Mutating a nanobody against ribosomal protein uL22

The target is uL22, a protein of the large subunit of the bacterial ribosome. Its sequence is: MEAVAVARYVRMSPRKLRLVADEIRGYEVAEALDILKYTNKRAIEPIYKLIRSASANAQVKSEAVDTAKMYIKKILVDEGPILKRFRPRARGRAARIRKRTSHVTVVISD

The site spans two helical stretches and the loop between them. The starting binder is a 114-residue nanobody: QVQLQESGGGLVQAGGSLRLSCAASGSSIKNLRAGWYRQAPGKQREFVAISLKLGILYAGSVKGRFTISRDNAKNTVYLQMNSLEPEDTAVYYCNVMLEGEQYWGQGTQVTVSA

Predicted complex (target, then binder):
Amino acid sequence: MEAVAVARYVRMSPRKLRLVADEIRGYEVAEALDILKYTNKRAIEPIYKLIRSASANAQVKSEAVDTAKMYIKKILVDEGPILKRFRPRARGRAARIRKRTSHVTVVISD
Amino acid sequence: QVQLQESGGGLVQAGGSLRLSCAASGSSIKNLRAGWYRQAPGKQREFVAISLKLGILYAGSVKGRFTISRDNAKNTVYLQMNSLEPEDTAVYYCNVMLEGEQYWGQGTQVTVSA
């Protein structure tokens, strides 16, 4: 059985998220969550929350499944829109900033 | 495919040290995610140390006492265990991730007596 969770418009670049995703792909859900807990990177939080969401979705589909023993079958990180923002400055000046976003998909399977 | 064989376990007194080895064959473990796990009787398997591209991670209970390392020329992963405590008693397993699949050794028993 499989369960999916998706996070859209995550305000973090695909490169940063892929570094974390690549490290945990293939591990059991319980192991991946432990790895993420001990990793001190800002990029882990969206992925940590997403794996927990996929586990909850699996539990809704089947009461009998042990989600901790399911494994991370896929983590896909896609580019989202680039957010272009202006930051007001003194004397009417503005600076442009660009913020990359991402869409992340997690698939867990038994 | 890769085959893993752990060695170096045994009986040691509290405060002692052991070095575990995990010899790999069939594939190079260079640049692979590799780690050590342990399972005490009646408990679930828990992670001990993992060597990732992002860095080396240790479980809180072993940080400062255990050190993971590897020798790519010998295709071997090591776990140096210092200041051993009776709670470290478990079967220790080596693990690598190859092409999206985890591979495990047979395990080596470590017993720490008071």
């Amino acid at each position: 059985m499989e369960a999916v969770a998706v996070a859209r418009y995550v305000r973090m670049s695909p490169r940063k998220l892929r570094l974390v995703a690549d490290e945990i792909r293939g591990y059991e859900v319980a192991e991946a969550l432990d790895i993420l807990k001990y990793t001190n990177k800002r990029a882990i939080e969206p992925i940590y929350k997403l794996i927990r969401s996929a586990s909850a979705n699996a539990q809704v589909k089947s009461e009998a499944v042990d989600t901790a023993k399911m494994y991370i079958k896929k983590i896909l990180v896609d580019e989202g829109p680039i957010l272009k923002r202006f930051r007001p400055r003194a004397r009417g000046r503005a600076a442009r900033i660009r913020k990359r976003t991402s869409h992340v998909t997690v698939v867990i399977s038994d | 495919q890769v085959q893993l064989q752990e060695s170096g376990g045994g009986l040691v007194q509290a405060g002692g040290s052991l070095r575990l080895s995990c010899a790999a064959s069939g594939s190079s473990i260079k640049n692979l995610r590799a780690g050590w796990y342990r399972q005490a009787p009646g408990k679930q398997r828990e992670f001990v140390a993992i060597s990732l591209k992002l860095g080396i991670l240790y479980a809180g209970s072993v940080k400062g006492r255990f050190t993971i390392s590897r020798d790519n020329a010998k295709n071997t992963v090591y776990l140096q265990m210092n200041s051993l405590e009776p709670e470290d008693t478990a079967v220790y397993y080596c693990n690598v991730m190859l092409e999206g699949e985890q591979y495990w050794g047979q395990g080596t028993q470590v017993t720490v007596s008071a």

Numbering is sequential along each chain, not by an antibody scheme. On the target, one helix carries L19, D22 and E23, the loop carries R25, G26 and Y27, and the next helix carries E31, D34, I35 and Y38. All structures and binding effects here are computed, and none has been tested experimentally.

Problem. Binder K53 in CDR2 makes a backbone hydrogen bond to target E23. In CDR3, M97 rests on target G26 and Y27, while Q102 touches Y27 and hydrogen-bonds to target E31. Should K53R with M97G and Q102E be prioritized?

Solution. No, predicted binding falls. No reliable pose emerges. Lost packing and a new negative charge near target E31 are plausible causes, but cannot be separated.

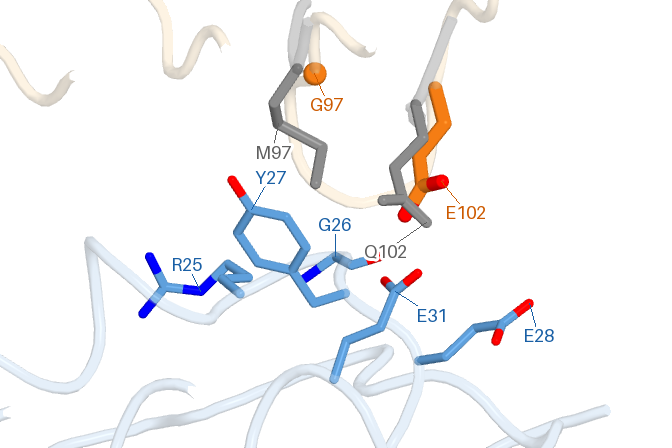
Q102E and M97G are overlaid on the earlier pose near target Y27 and E31, with old side chains gray, new ones orange and target residues blue. Throughout, dashed lines are the polar contacts of just the one model drawn; the text counts only contacts that most of the models share.

Problem. Binder L57 in CDR2 lies against target I35. Does L57V give the target a stronger partner?

Solution. Yes, a stronger one is predicted, and it becomes the running best. V57 meets target Y38, while binder F47 gains contact with I35. The shorter side chain may let these hydrophobic surfaces settle together.

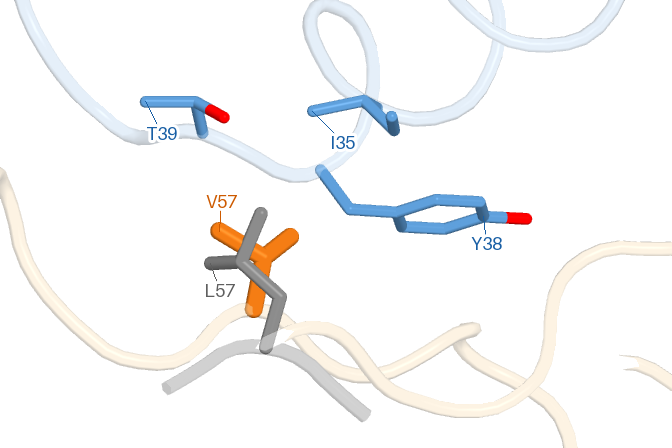
L57V is shown with target I35, Y38 and T39.

Problem. Binder R33 in CDR1 hydrogen-bonds to the backbone of target D22, E23 and R25 and touches Y27. L54 in CDR2 contacts target L19, V20 and E23. Following R33L, L54K and Q102E, how does binding compare with the running best?

Solution. It is predicted to be far worse, with no dependable pose. Leucine cannot make arginine's side-chain hydrogen bonds, which may contribute.

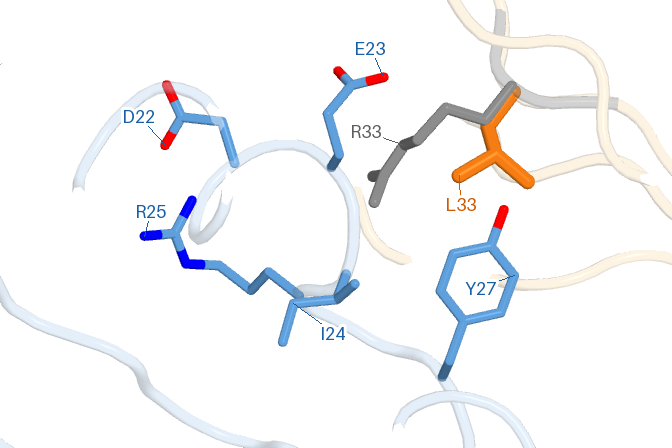
R33L is overlaid on the earlier pose near target D22, E23 and R25.

Problem. Binder R33 and K53 both contact target E23, and Q102 bonds to target E31. Would a variant with R33L, K53R and Q102E bind less well?

Solution. Yes, far less well in the prediction, and its placement is uncertain. Keeping binder L54 evidently does not rescue this combination.

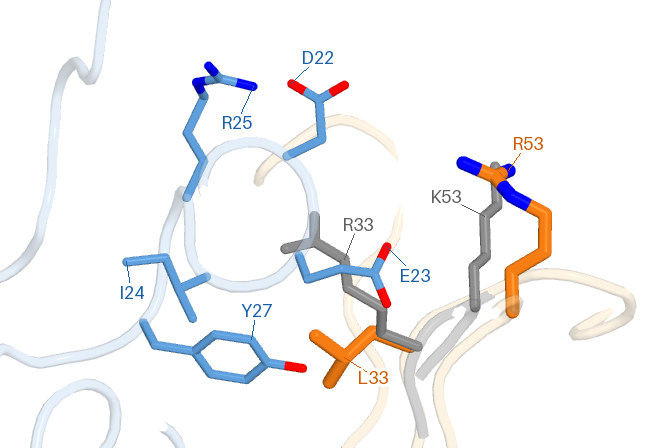
R33L and K53R are overlaid on the earlier pose near target E23 and Y27.

Problem. Binder R33, K53 and L54 all meet target E23. Before R33L, K53R and L54K go on the order sheet, do they together hurt binding?

Solution. Yes, predicted binding suffers greatly, and no clear pose forms. Binder Q102 is intact, so a large loss does not require Q102E. Suspicion falls on R33L, though this variant does not isolate it.

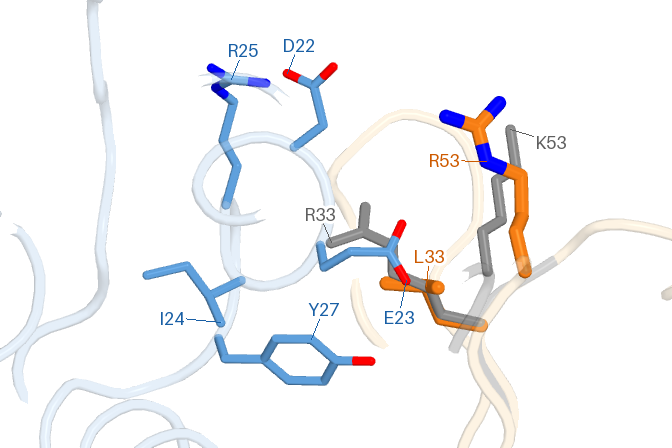
R33L and K53R appear on the earlier pose beside target D22, E23 and R25.

Problem. Binder K53 touches target E23 and makes a backbone hydrogen bond to it. Does K53N deserve priority?

Solution. Not particularly, since predicted binding is about unchanged. N53 adds a hydrogen bond to target E23, perhaps merely replacing one with water. The running best keeps K53.

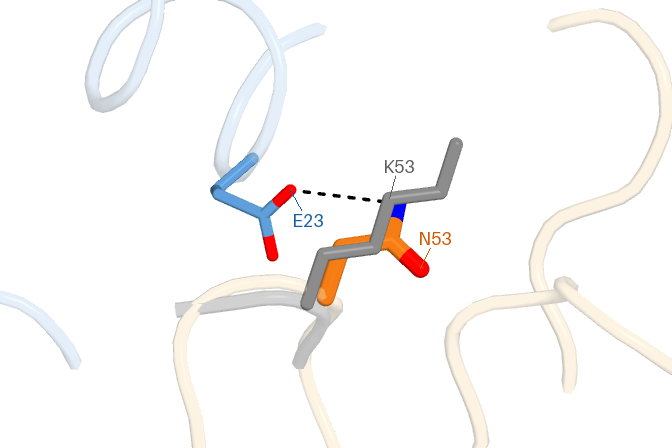
K53N is shown with target E23.

Problem. Binder R33 holds the target backbone, L54 covers target L19, V20 and E23, and G100 in CDR3 grazes target G26. Do R33Q, L54H and G100R make a stronger partner?

Solution. No, an equivalent one is predicted, and it is not kept. Q33 and H54 bond only to target E23, while R100 sits near the like charge of target R25. These contacts do not explain why the variant holds level.

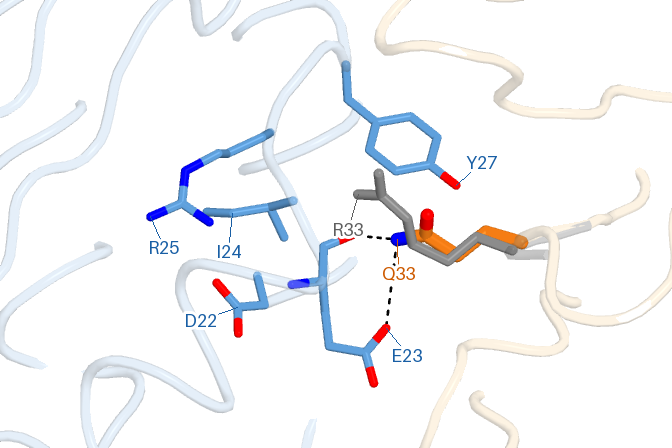
R33Q is shown with target D22, E23 and R25.

Problem. Binder I50 in CDR2 nestles against target Y27 and I35, while K53 and L54 bond to target E23. How does the binder compare following I50W, K53H and L54R?

Solution. It is expected to bind far worse. No trustworthy pose is available, but tryptophan may crowd the interface, and either other mutation could contribute.

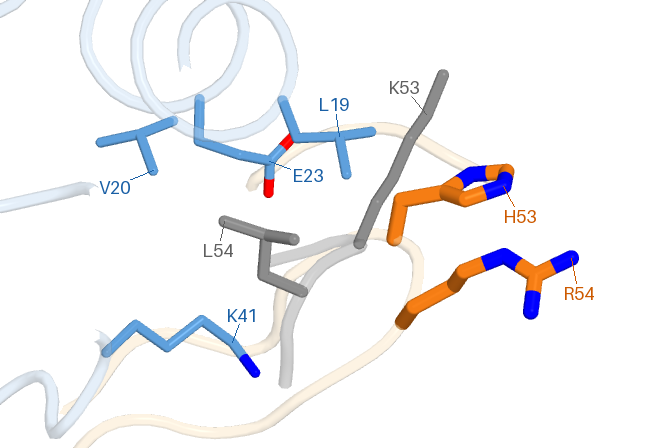
L54R and K53H are overlaid on the earlier pose near target L19, V20, E23 and K41.

Problem. Binder R33 still bonds to the target backbone, L54 lies on the first helix, and G100 hardly reaches the loop. Would R33K with L54H and G100L bind less well?

Solution. No, it is predicted to bind better and becomes the running best. K33 preserves arginine's contacts, H54 adds a hydrogen bond to target E23, and L100 leans on target R25, although binder I50 leaves Y27. The gain may come from adding contacts while preserving the backbone bonds, but no single mutation can take the credit.

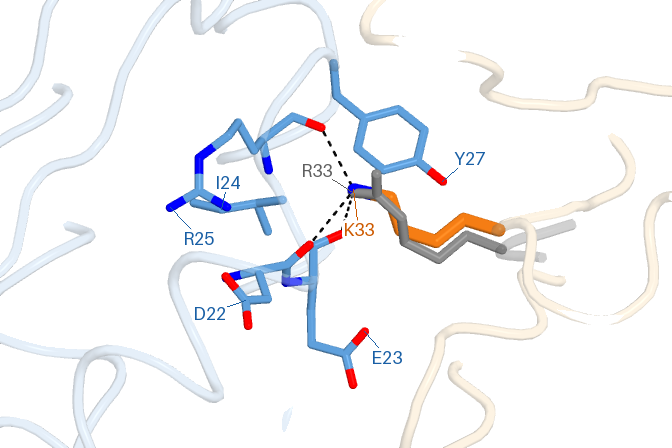
R33K is shown with target D22, E23, R25 and Y27.

Problem. Binder K33 now bonds to the backbone of target D22, E23 and R25. Before K33E is ordered, does it hurt binding?

Solution. Yes, modelled binding suffers severely, with no reliable pose. Glutamate cannot donate hydrogen bonds to backbone carbonyls, and target D22 and E23 probably repel it.

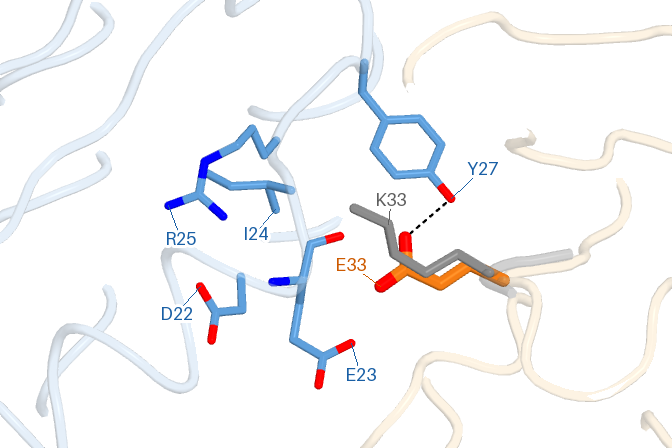
K33E is shown with target D22, E23 and R25.

Problem. Besides those bonds, binder K33 rests against target E23 and Y27. Should K33H be prioritized?

Solution. No, predicted binding falls. H33 retains only target E23. Binder I50 and H54 gain target Y27 and L19 respectively, while F47 loses target D34. Histidine probably lacks lysine's reach.

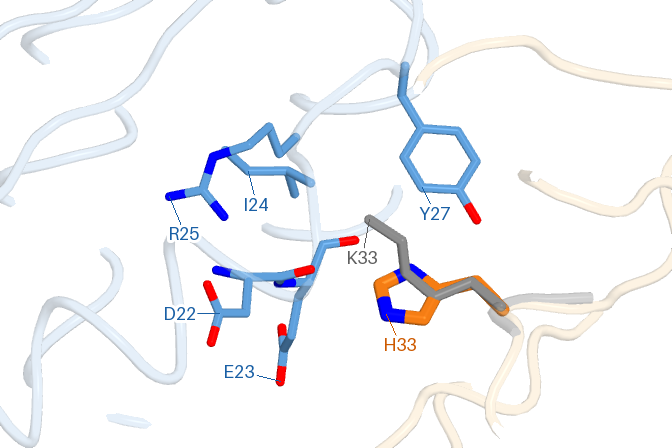
K33H is shown with target E23, R25 and Y27.

Problem. Binder A59 in CDR2 only brushes target Y38. Does A59I give the target a stronger partner?

Solution. Yes, according to the prediction, and it becomes the running best. I59 presses against target Y38, likely filling space that alanine leaves open. Binder H54 gains target L19, and at target E31 a hydrogen bond from binder Y37 appears as the salt bridge from binder R45 disappears.

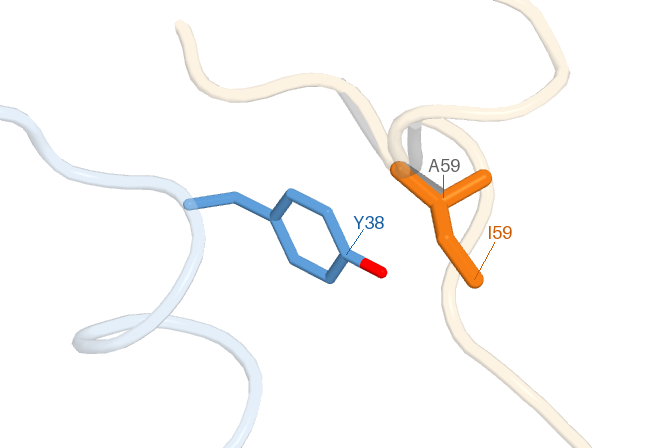
A59I is shown with target Y38.

Problem. Binder K53, V57 and L100 contact target E23, Y38 and R25 respectively. Following K53R, V57Y and L100N, how does binding compare?

Solution. It is computed to be worse. R53 and N100 keep their partners, but Y57 moves to target T39. Binder I50 and L52 gain target Y27, and the exchange at E31 reverses. Tyrosine may be too bulky beside target Y38, though its effect is not isolated.

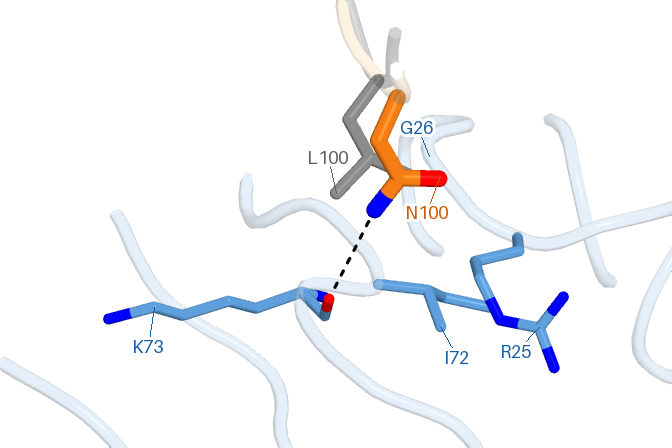
L100N is shown with target R25, G26, I72 and K73.

Problem. Binder H54 lies against target L19 and E23. Would the H54K variant bind less well?

Solution. Yes, weaker binding is predicted. K54 keeps the backbone hydrogen bond to target E23 but loses the packing, suggesting that fit matters more here than an opposite charge.

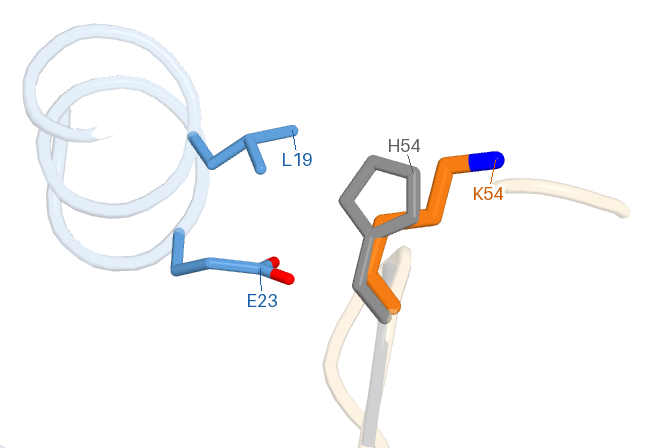
H54K is shown with target L19 and E23.

Problem. Binder Y58 in CDR2 has only glancing contact with target Y38. Before Y58L joins the order, does it hurt binding?

Solution. Yes, predicted binding suffers. L58 remains peripheral and V57 gains target I35, but binder K53 and H54 lose their backbone bonds to target E23, and H54 leaves L19. Y58 may therefore help position CDR2.

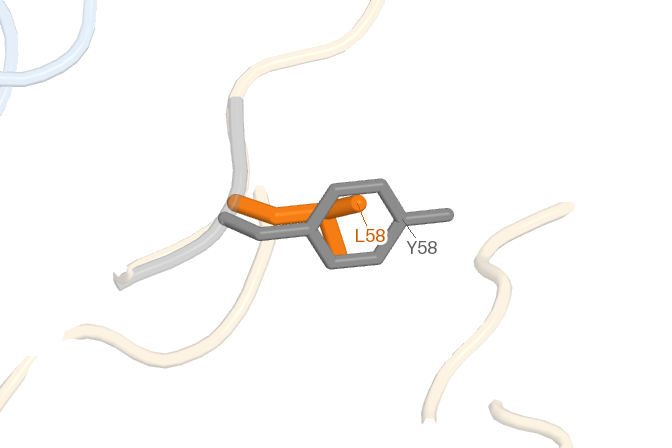
Y58L is shown with no target residue near enough to draw.

Problem. Binder K33 hydrogen-bonds to the target backbone where the first helix ends. Should K33L alone be prioritized?

Solution. No, predicted binding falls sharply, and no convincing pose remains. Leucine here is enough to cause a large loss, probably because it leaves the target's carbonyls without a donor.

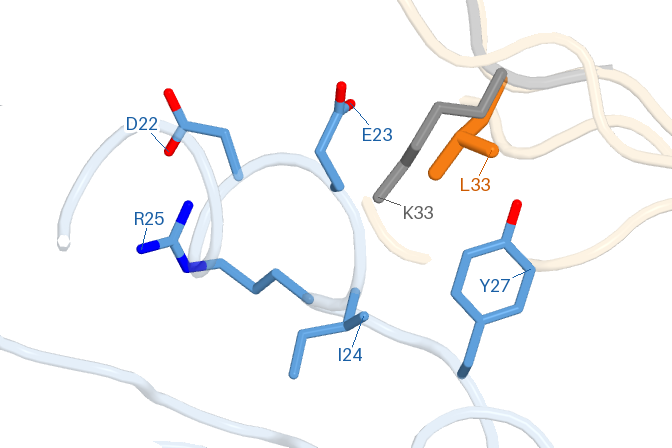
K33L is overlaid on the earlier pose near target D22, E23 and R25.

Problem. Binder K33 holds that backbone, Y58 skims target Y38, and L100 rests on target R25. Do K33R, Y58D and L100I make a stronger partner?

Solution. No, a far weaker one is predicted. R33 keeps lysine's contacts, D58 stays peripheral, I100 adds target G26, and binder Y37 loses its hydrogen bond to target E31. These changes hardly explain so large a drop. Y58D is a suspect, given the result for Y58L, but is not tested alone.

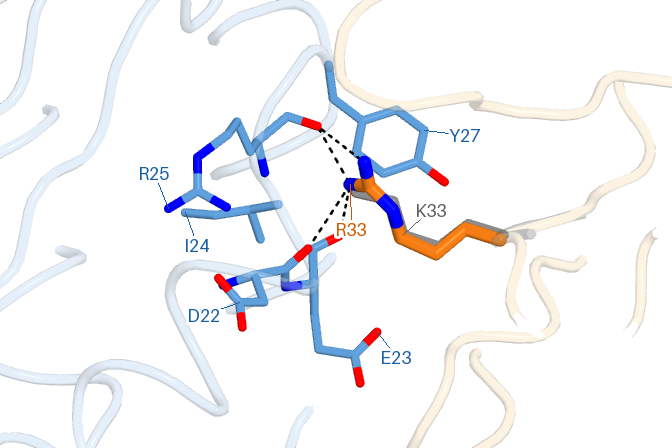
K33R is shown with target D22, E23, R25 and Y27.

The overall best carries R33K, L54H, L57V, A59I and G100L. It has a confidently modelled interface and is predicted to bind far better than the start. Its sequence is: QVQLQESGGGLVQAGGSLRLSCAASGSSIKNLKAGWYRQAPGKQREFVAISLKHGIVYIGSVKGRFTISRDNAKNTVYLQMNSLEPEDTAVYYCNVMLELEQYWGQGTQVTVSA

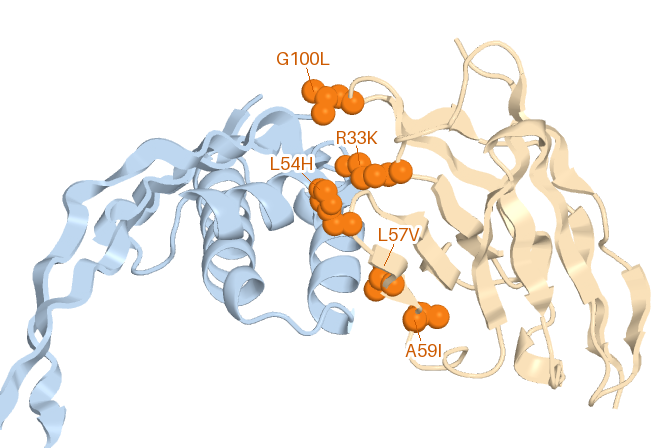
The final complex shows the target in pale blue and the binder in pale orange, with mutated side chains as orange spheres.

The predictions favor a long, positive hydrogen-bond donor at binder position 33, lysine or arginine, reaching the backbone of target D22, E23 and R25. Glutamine holds level in one combination, so the charge may not be essential. Around target Y38, they favor branched hydrophobic side chains, with valine at binder position 57 and isoleucine at 59, each supported by a single mutation.

Histidine at binder position 54 suits target L19 and E23, and leucine at 100 covers target R25, although their predicted gain comes jointly with R33K. Binder F47 and I50 supply hydrophobic contact with target I35, M97 and Q102 cover target Y27, and Y37 and Q102 hydrogen-bond to target E31. Binder position 53 accepts lysine or asparagine.

The predictions argue against leucine, glutamate or histidine at binder position 33, lysine at 54, and replacing Y58 despite its slight contact. Large aromatics at 50 or 57, glycine at 97 and glutamate at 102 also warrant caution, though they appear only in combinations.